The starting design is an 84-residue helical minibinder directed at a nucleotide kinase, or possibly one domain of it.

Target sequence: MISNEYKDGNHASYYGGKDNPYECIKVIEAWGQQKNWNYQDGFYLGTVLKYINRCGLKDGNSKEQDLQKCINYLKMYIDELKGEN

Starting design: LERFLRMLRRAAEEELEDLEDGDDDDAAEAAAHVGDNKEDLKEIIEILRKQGFSPKRIEAIKAILKRVSPFSVWIFAFALKANQ

All structures and effects described here are predictions, and none rests on a binding measurement.

The binder sits on the target mainly through its first and fourth helices. On helix 1, Phe4, Met7 and Ala11 cover the target's Tyr39 and Phe43, while Arg3 and Glu15 form salt bridges with target Glu84 and Lys50. On helix 4, Phe71, Trp74 and Phe78 lie along the target helix bearing Ile25 and Ile28, and Ile75 and Ala79 face the stretch from target Tyr39 to Thr47. Each candidate makes substitutions in the binder and is compared with the reference, the best design up to that point.

## Candidate 1

Changing Trp74 to Arg brings no real departure from the reference in predicted affinity. On helix 4, the tryptophan rests against target Ile25, Ile28 and Glu29. Arginine keeps the Ile25 contact and forms a salt bridge with Glu29, so charge pairing may make up for the lost packing. The starting design remains the reference.

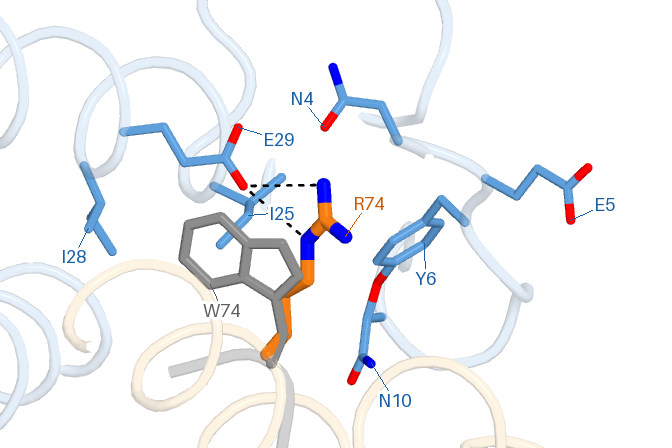
Trp74 to Arg near target Ile25, Ile28 and Glu29, with the old side chain gray, the new one orange and the target's residues blue. Only one of the repeated predictions is pictured each time, with dashes for its possible hydrogen bonds; the text counts only contacts that most of the models share.

## Candidate 2

If Asp18 is changed to Glu and Ile75 to Glu, the binder is expected to bind worse. In the reference, Asp18 touches target Lys69 and Ile75 lies against target Phe43 and Thr47. The candidate cannot be placed on the target with confidence, so its contacts are unknown. Burying a carboxylate at 75 is the likelier cost, though the substitutions are not tested separately. Neither is kept.

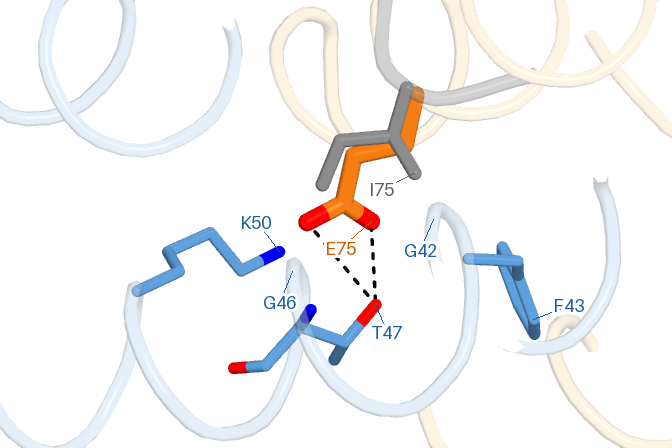
Ile75 to Glu, with target Phe43, Gly46 and Thr47.

## Candidate 3

All told, the variant with Ala27 to Asp, Phe78 to Tyr, Ala79 to Arg and Ala82 to Arg is predicted to bind more weakly. It yields no reliable pose and is dropped. Binder Ala27 and Ala82 only graze the target, whereas Phe78 covers target Ile28, Glu29 and Gly32, and Ala79 meets target Tyr39, Gly42 and Phe43. A charged arginine may suit that largely nonpolar patch poorly, but any of the substitutions could contribute.

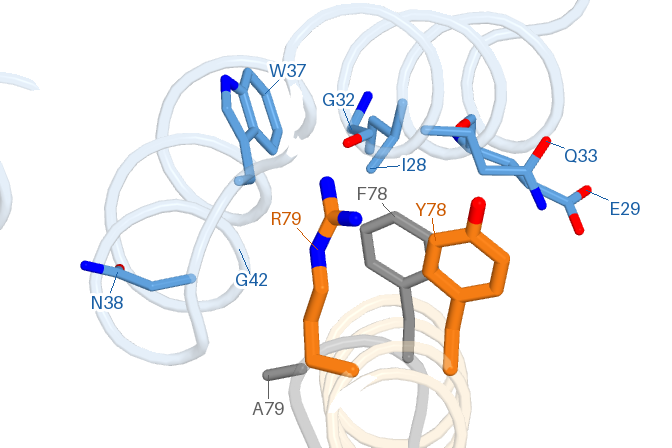
Ala79 to Arg and Phe78 to Tyr, laid onto the earlier design's pose beside target Ile28, Gly32, Trp37 and Gly42.

## Candidate 4

For Ser72 to Gln, the prediction is an improvement over the reference. Serine, near the start of helix 4, hydrogen bonds to target Lys50. The longer glutamine keeps that bond and also reaches the hydroxyl-bearing target Thr47, which probably explains the gain. This candidate becomes the reference.

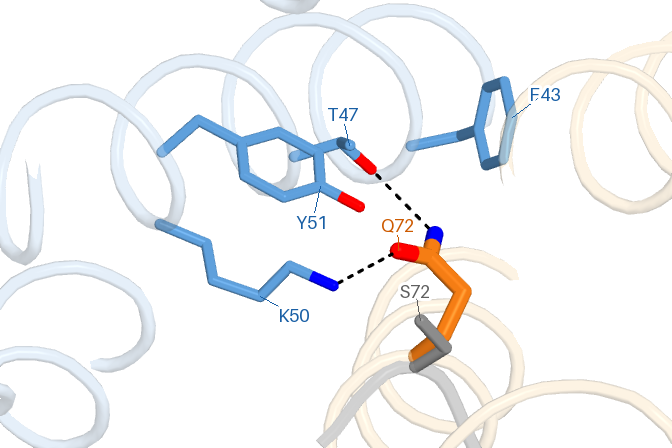
Ser72 to Gln, with target Thr47 and Lys50.

## Candidate 5

With Ala11 to Trp, His33 to Val, Asp36 to Lys and Pro70 to His, the binder is expected to bind far worse. Ala11 sits against target Phe43, where a tryptophan may not fit. The other positions meet a target loop: Asp36 at Lys7, and His33 and Pro70 only lightly at Gly9 and Asn10. No dependable pose emerges to show the cause, and the reference stands.

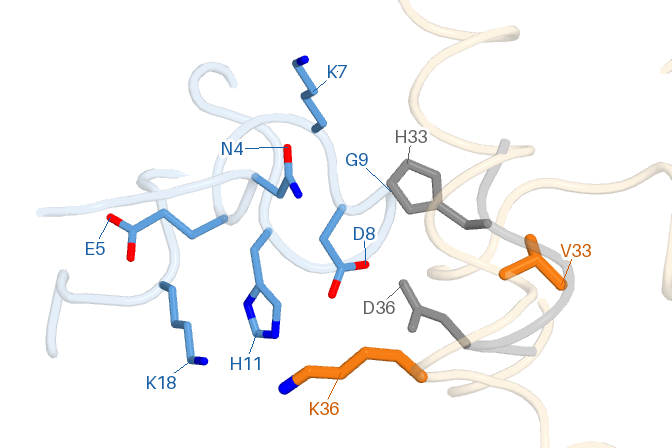
Asp36 to Lys and His33 to Val, near target Lys7, Asp8 and Gly9.

## Candidate 6

The variant combining Ala79 to Phe and Ala82 to Gln binds more strongly in the model. The pose shifts, and position 79 exchanges target Tyr39 and Phe43 for Ile28, Gly32 and Trp37 while staying on Gly42. Glycines have no side chain, so they plausibly leave a hollow for the ring. Where Ala82 only brushes target Trp37, glutamine hydrogen bonds to the target backbone at Gly32 and Trp37. Binder Gln72 loses its bond to target Lys50, but binder Arg6 gains a salt bridge with target Glu80. Both substitutions enter the reference.

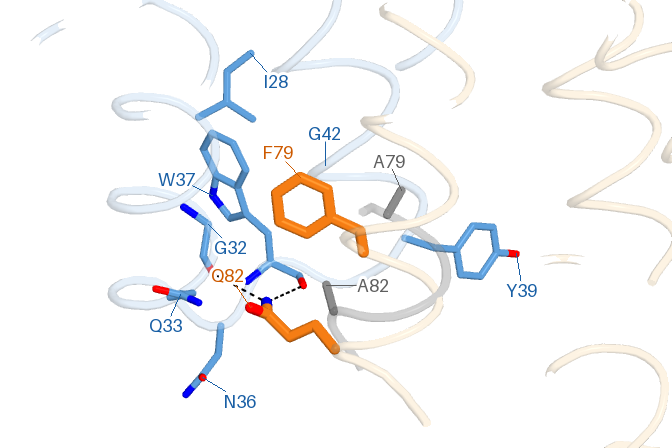
Ala79 to Phe and Ala82 to Gln, with target Ile28, Gly32, Trp37 and Gly42.

## Candidate 7

Phe4 to Ile, Asp36 to Glu, Ile75 to Leu and Asn83 to Gln together improve on the reference's predicted affinity. Position 4 stays on target Tyr39. Asp36 sits near the like charge of target Asp8, while Glu36 has no lasting contact, which may relieve repulsion. Leu75 adds target Ile28 and Thr47 to the isoleucine's Phe43 and Gly46. Gln83 stays against target Asn38 and gains a hydrogen bond to the backbone of target Tyr39. The credit cannot be divided, and all four carry forward.

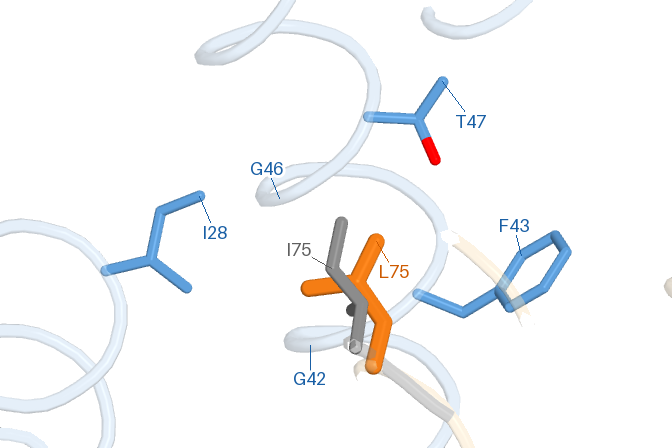
Ile75 to Leu among target Ile28, Phe43, Gly46 and Thr47.

## Candidate 8

If the binder takes Glu15 to Lys, Asp18 to Asn, Phe79 to Leu and Leu80 to Ile, it is predicted to bind worse. Both acidic residues lose their salt bridges with target Lys69, and position 15 also loses hydrogen bonds to target Tyr51 and Tyr73. The pose shifts, with Leu79 leaving target Ile28, Gly32 and Trp37 for the contacts alanine had. Position 80 remains on target Tyr39. Lost charge pairing and a less filled hollow are both plausible costs, and the reference is unchanged.

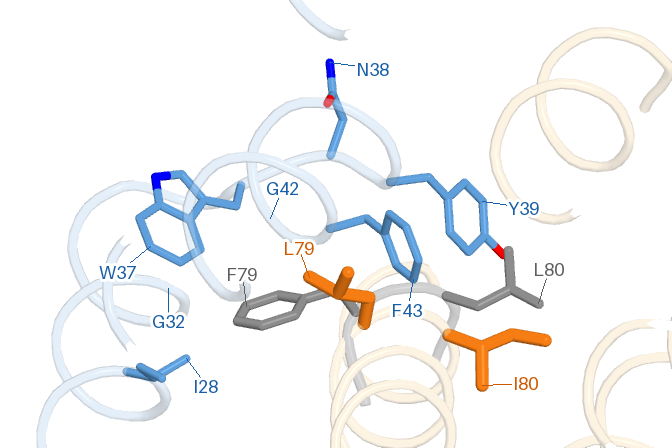
Phe79 to Leu and Leu80 to Ile, with target Ile28, Trp37, Tyr39 and Gly42.

## Candidate 9

Overall, the variant with Ala12 to Glu, Glu14 to Gln and Trp74 to Arg is computed to bind more strongly. Position 12 has no stable target contact before or after. Gln14 keeps the hydrogen bond to target Asn72 and the contact with Tyr73, but gives up Lys69 and Met76. Arg74 retains only target Ile25. Elsewhere, binder Asp24 gains a salt bridge with target Lys58. These contacts do not clearly explain the gain, and Arg74 alone made little difference earlier. This becomes the reference.

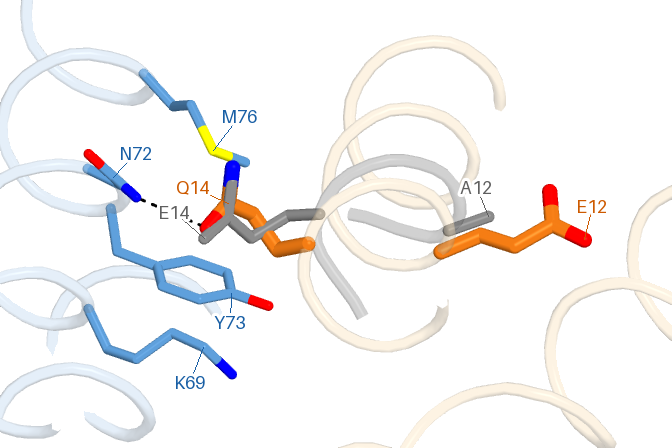
Glu14 to Gln and Ala12 to Glu, with target Lys69, Asn72, Tyr73 and Met76.

## Candidate 10

Ala32 to Leu with Leu75 to Lys gives a steep predicted decline from the reference. Position 32, on helix 2, has no regular target contact in either form. Lys75 keeps the leucine's contacts with target Ile28, Phe43 and Gly46 and adds a hydrogen bond to Thr47. That bond may be poor compensation for burying a charge, though Leu32 could also disturb the binder's fold. Neither is kept.

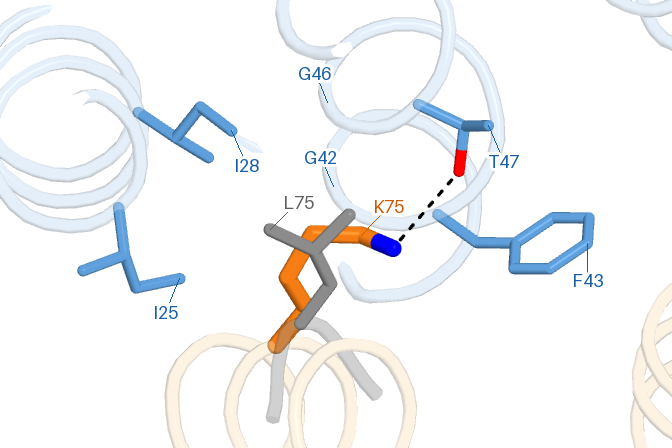
Leu75 to Lys, with target Ile28, Phe43, Gly46 and Thr47.

## Candidate 11

If Gln14 is changed to Ile and Val68 to Leu, the binder is expected to bind better. Ile14 gives up the hydrogen bond to target Asn72 but lies against Asn72, Tyr73 and Met76. In the loop before helix 4, Leu68 reaches target Phe43, where valine makes no consistent contact. Both add nonpolar coverage, a likely source of the gain, and both join the reference.

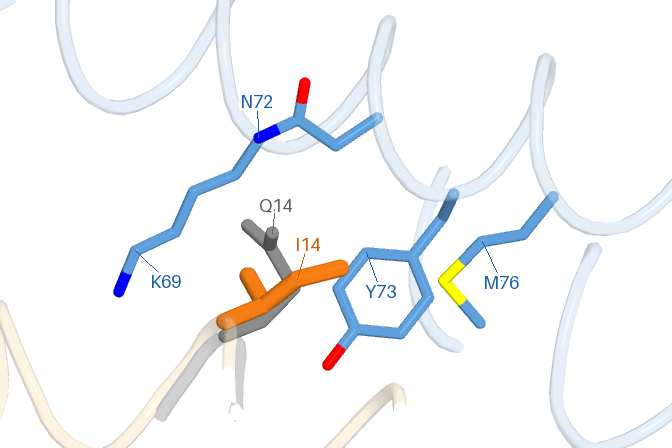
Gln14 to Ile beside target Asn72, Tyr73 and Met76.

## Candidate 12

Taken together, Glu29 to Gln, Glu36 to Pro and Leu75 to Lys make predicted binding much weaker. On binder helix 2, position 29 loses its contact with target Tyr6, and Pro36 loses the hydrogen bond to target His11 and may distort the helix. The pose shifts, and Lys75 leaves target Ile25 and Ile28 while hydrogen bonding to Thr47 and the backbone of Phe43. A charge again appears ill suited to position 75, although it is not the only change. The reference stands.

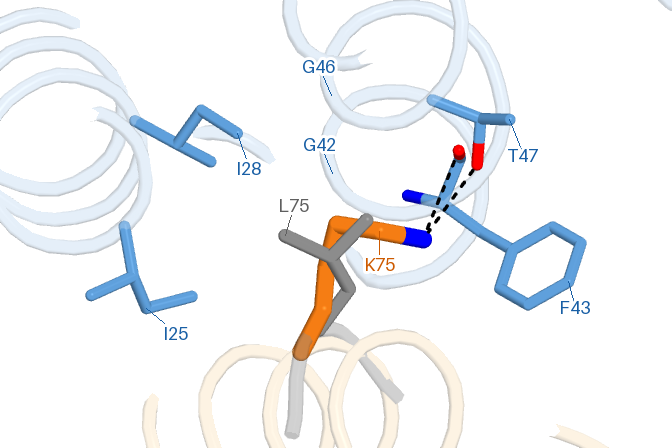
Leu75 to Lys, with target Ile25, Ile28, Phe43 and Thr47.

## Candidate 13

The prediction for Ile4 to Arg, Met7 to Leu, Asp21 to Thr and Ala32 to Phe is a large decline. Arg4 still touches target Tyr39, and Leu7 keeps target Tyr39, Phe43 and Tyr44 while adding Gln40. Thr21 loses only a glancing contact with target Lys7, and position 32 stays off the interface. The contacts explain little, though a bulky Phe32 might strain the binder's own packing. The candidate is dropped.

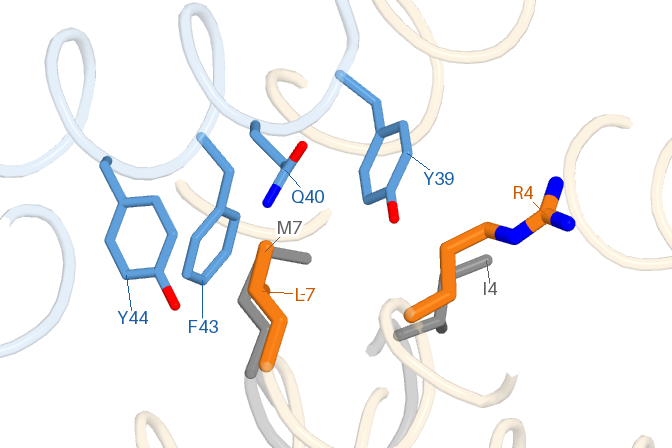
Met7 to Leu and Ile4 to Arg, with target Tyr39, Gln40, Phe43 and Tyr44.

## Candidate 14

If Phe79 is changed to Ala, the binder is predicted to bind worse. Alanine touches target Tyr39 and Gly42 but loses Ile28, Gly32 and Trp37. The pose shifts, and binder Leu75 loses target Ile25. This lone substitution shows that the ring contributes in the model, presumably by filling the hollow. Phe79 stays.

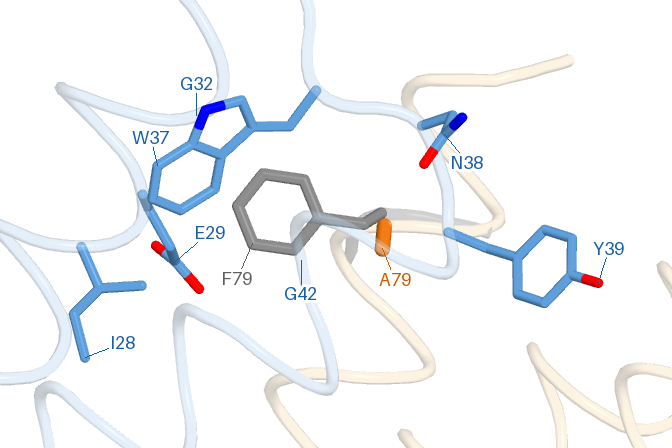
Phe79 to Ala, with target Ile28, Gly32, Trp37 and Gly42.

## Candidate 15

All told, the variant with Ile14 to Gln and Phe79 to Ala is computed to bind far more weakly. Ala79 loses the same contacts as before. Gln14 keeps target Asn72, Tyr73 and Met76 and regains the hydrogen bond to Asn72. The drop exceeds that of Ala79 alone, suggesting that a nonpolar side chain at 14 is worth more than this bond. The reference is retained.

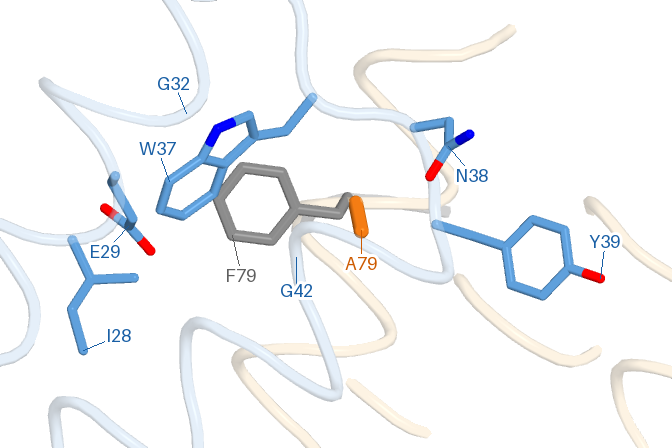
Phe79 to Ala in the candidate that also has Gln14, near target Ile28, Trp37 and Gly42.

## Candidate 16

Pairing Ile61 to Ala with Phe79 to Ala produces a large decline in predicted affinity. Ala79 again loses target Ile28, Gly32 and Trp37. Position 61, on helix 3, has no sustained target contact, yet binder Leu8 loses target Phe43 and binder Gln72 loses its bond to target Thr47. Since the result is worse than Ala79 alone, Ile61 may help hold the binding helices in place. Neither substitution is kept.

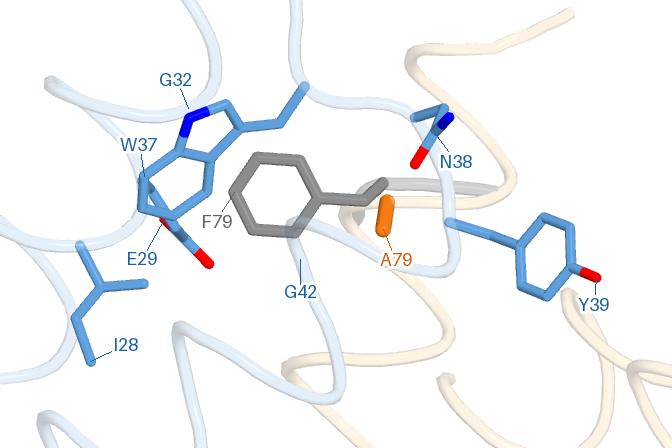
Phe79 to Ala in the candidate that also has Ala61, near target Gly32, Trp37 and Tyr39.

## Candidate 17

If Val34 is changed to Ser, the binder is expected to bind about equally well. Neither side chain at this helix 2 position makes a lasting target contact, which fits the lack of effect. The reference keeps Val34.

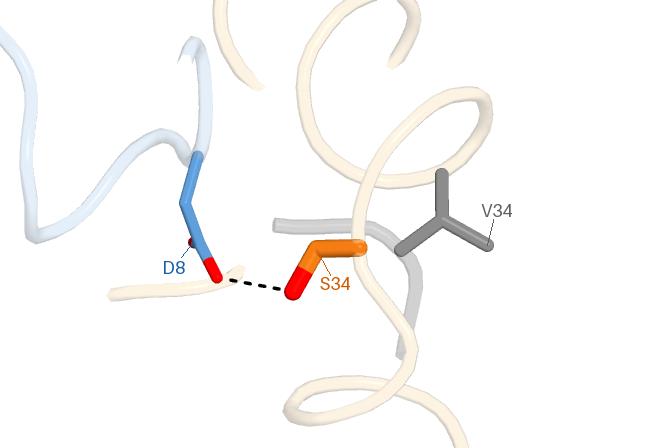
Val34 to Ser, with target Asp8.

## What this target wants

The best design is candidate 11, which has a confidently modelled interface and is predicted to bind far better than the start.

Final design: LERILRMLRRAEEIELEDLEDGDDDDAAEAAAHVGENKEDLKEIIEILRKQGFSPKRIEAIKAILKRLSPFQVRLFAFFLKQQQ

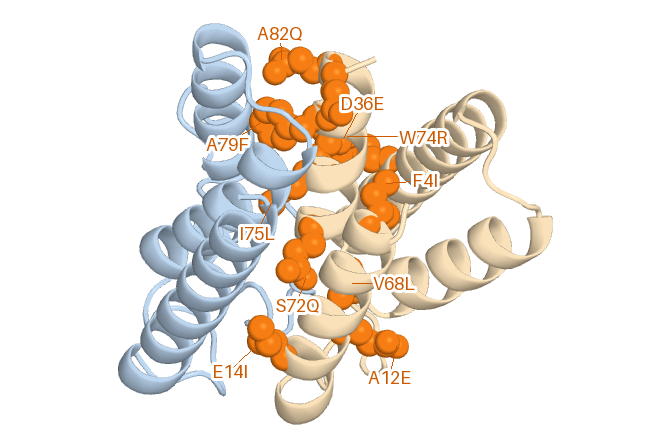
The whole final complex, with the target pale blue, the binder pale orange and the side chains that differ from the start as orange spheres.

The predictions favor a nonpolar center on helix 4. Binder Phe71 and Leu75 cover target Ile25 and Ile28, and Phe79 reaches between target Gly32, Trp37 and Gly42. On helix 1, they favor nonpolar residues at 4, 7, 8 and 11 over target Tyr39 and Phe43, joined by Leu68 from the loop, and Ile14 against target Tyr73 and Met76.

Around that center, the favored side chains are polar ones long enough to reach a partner. Binder Gln72 bonds to target Thr47, and Gln82 and Gln83 bond to the target's backbone. Acidic residues at binder positions 15 and 18 pair with target Lys69, while binder Arg3, Arg6 and Arg74 pair with target Glu84, Glu80 and Glu29. Of these, only Gln72 shows a predicted gain on its own.

The predictions argue against shrinking Phe79, returning position 14 to glutamine, or trimming Ile61 despite its lack of target contact. They also disfavor a charge at 75, bulk at 11 or 32, and loss of the acids at 15 and 18, though these changes appear only alongside other substitutions and the case against each is less certain.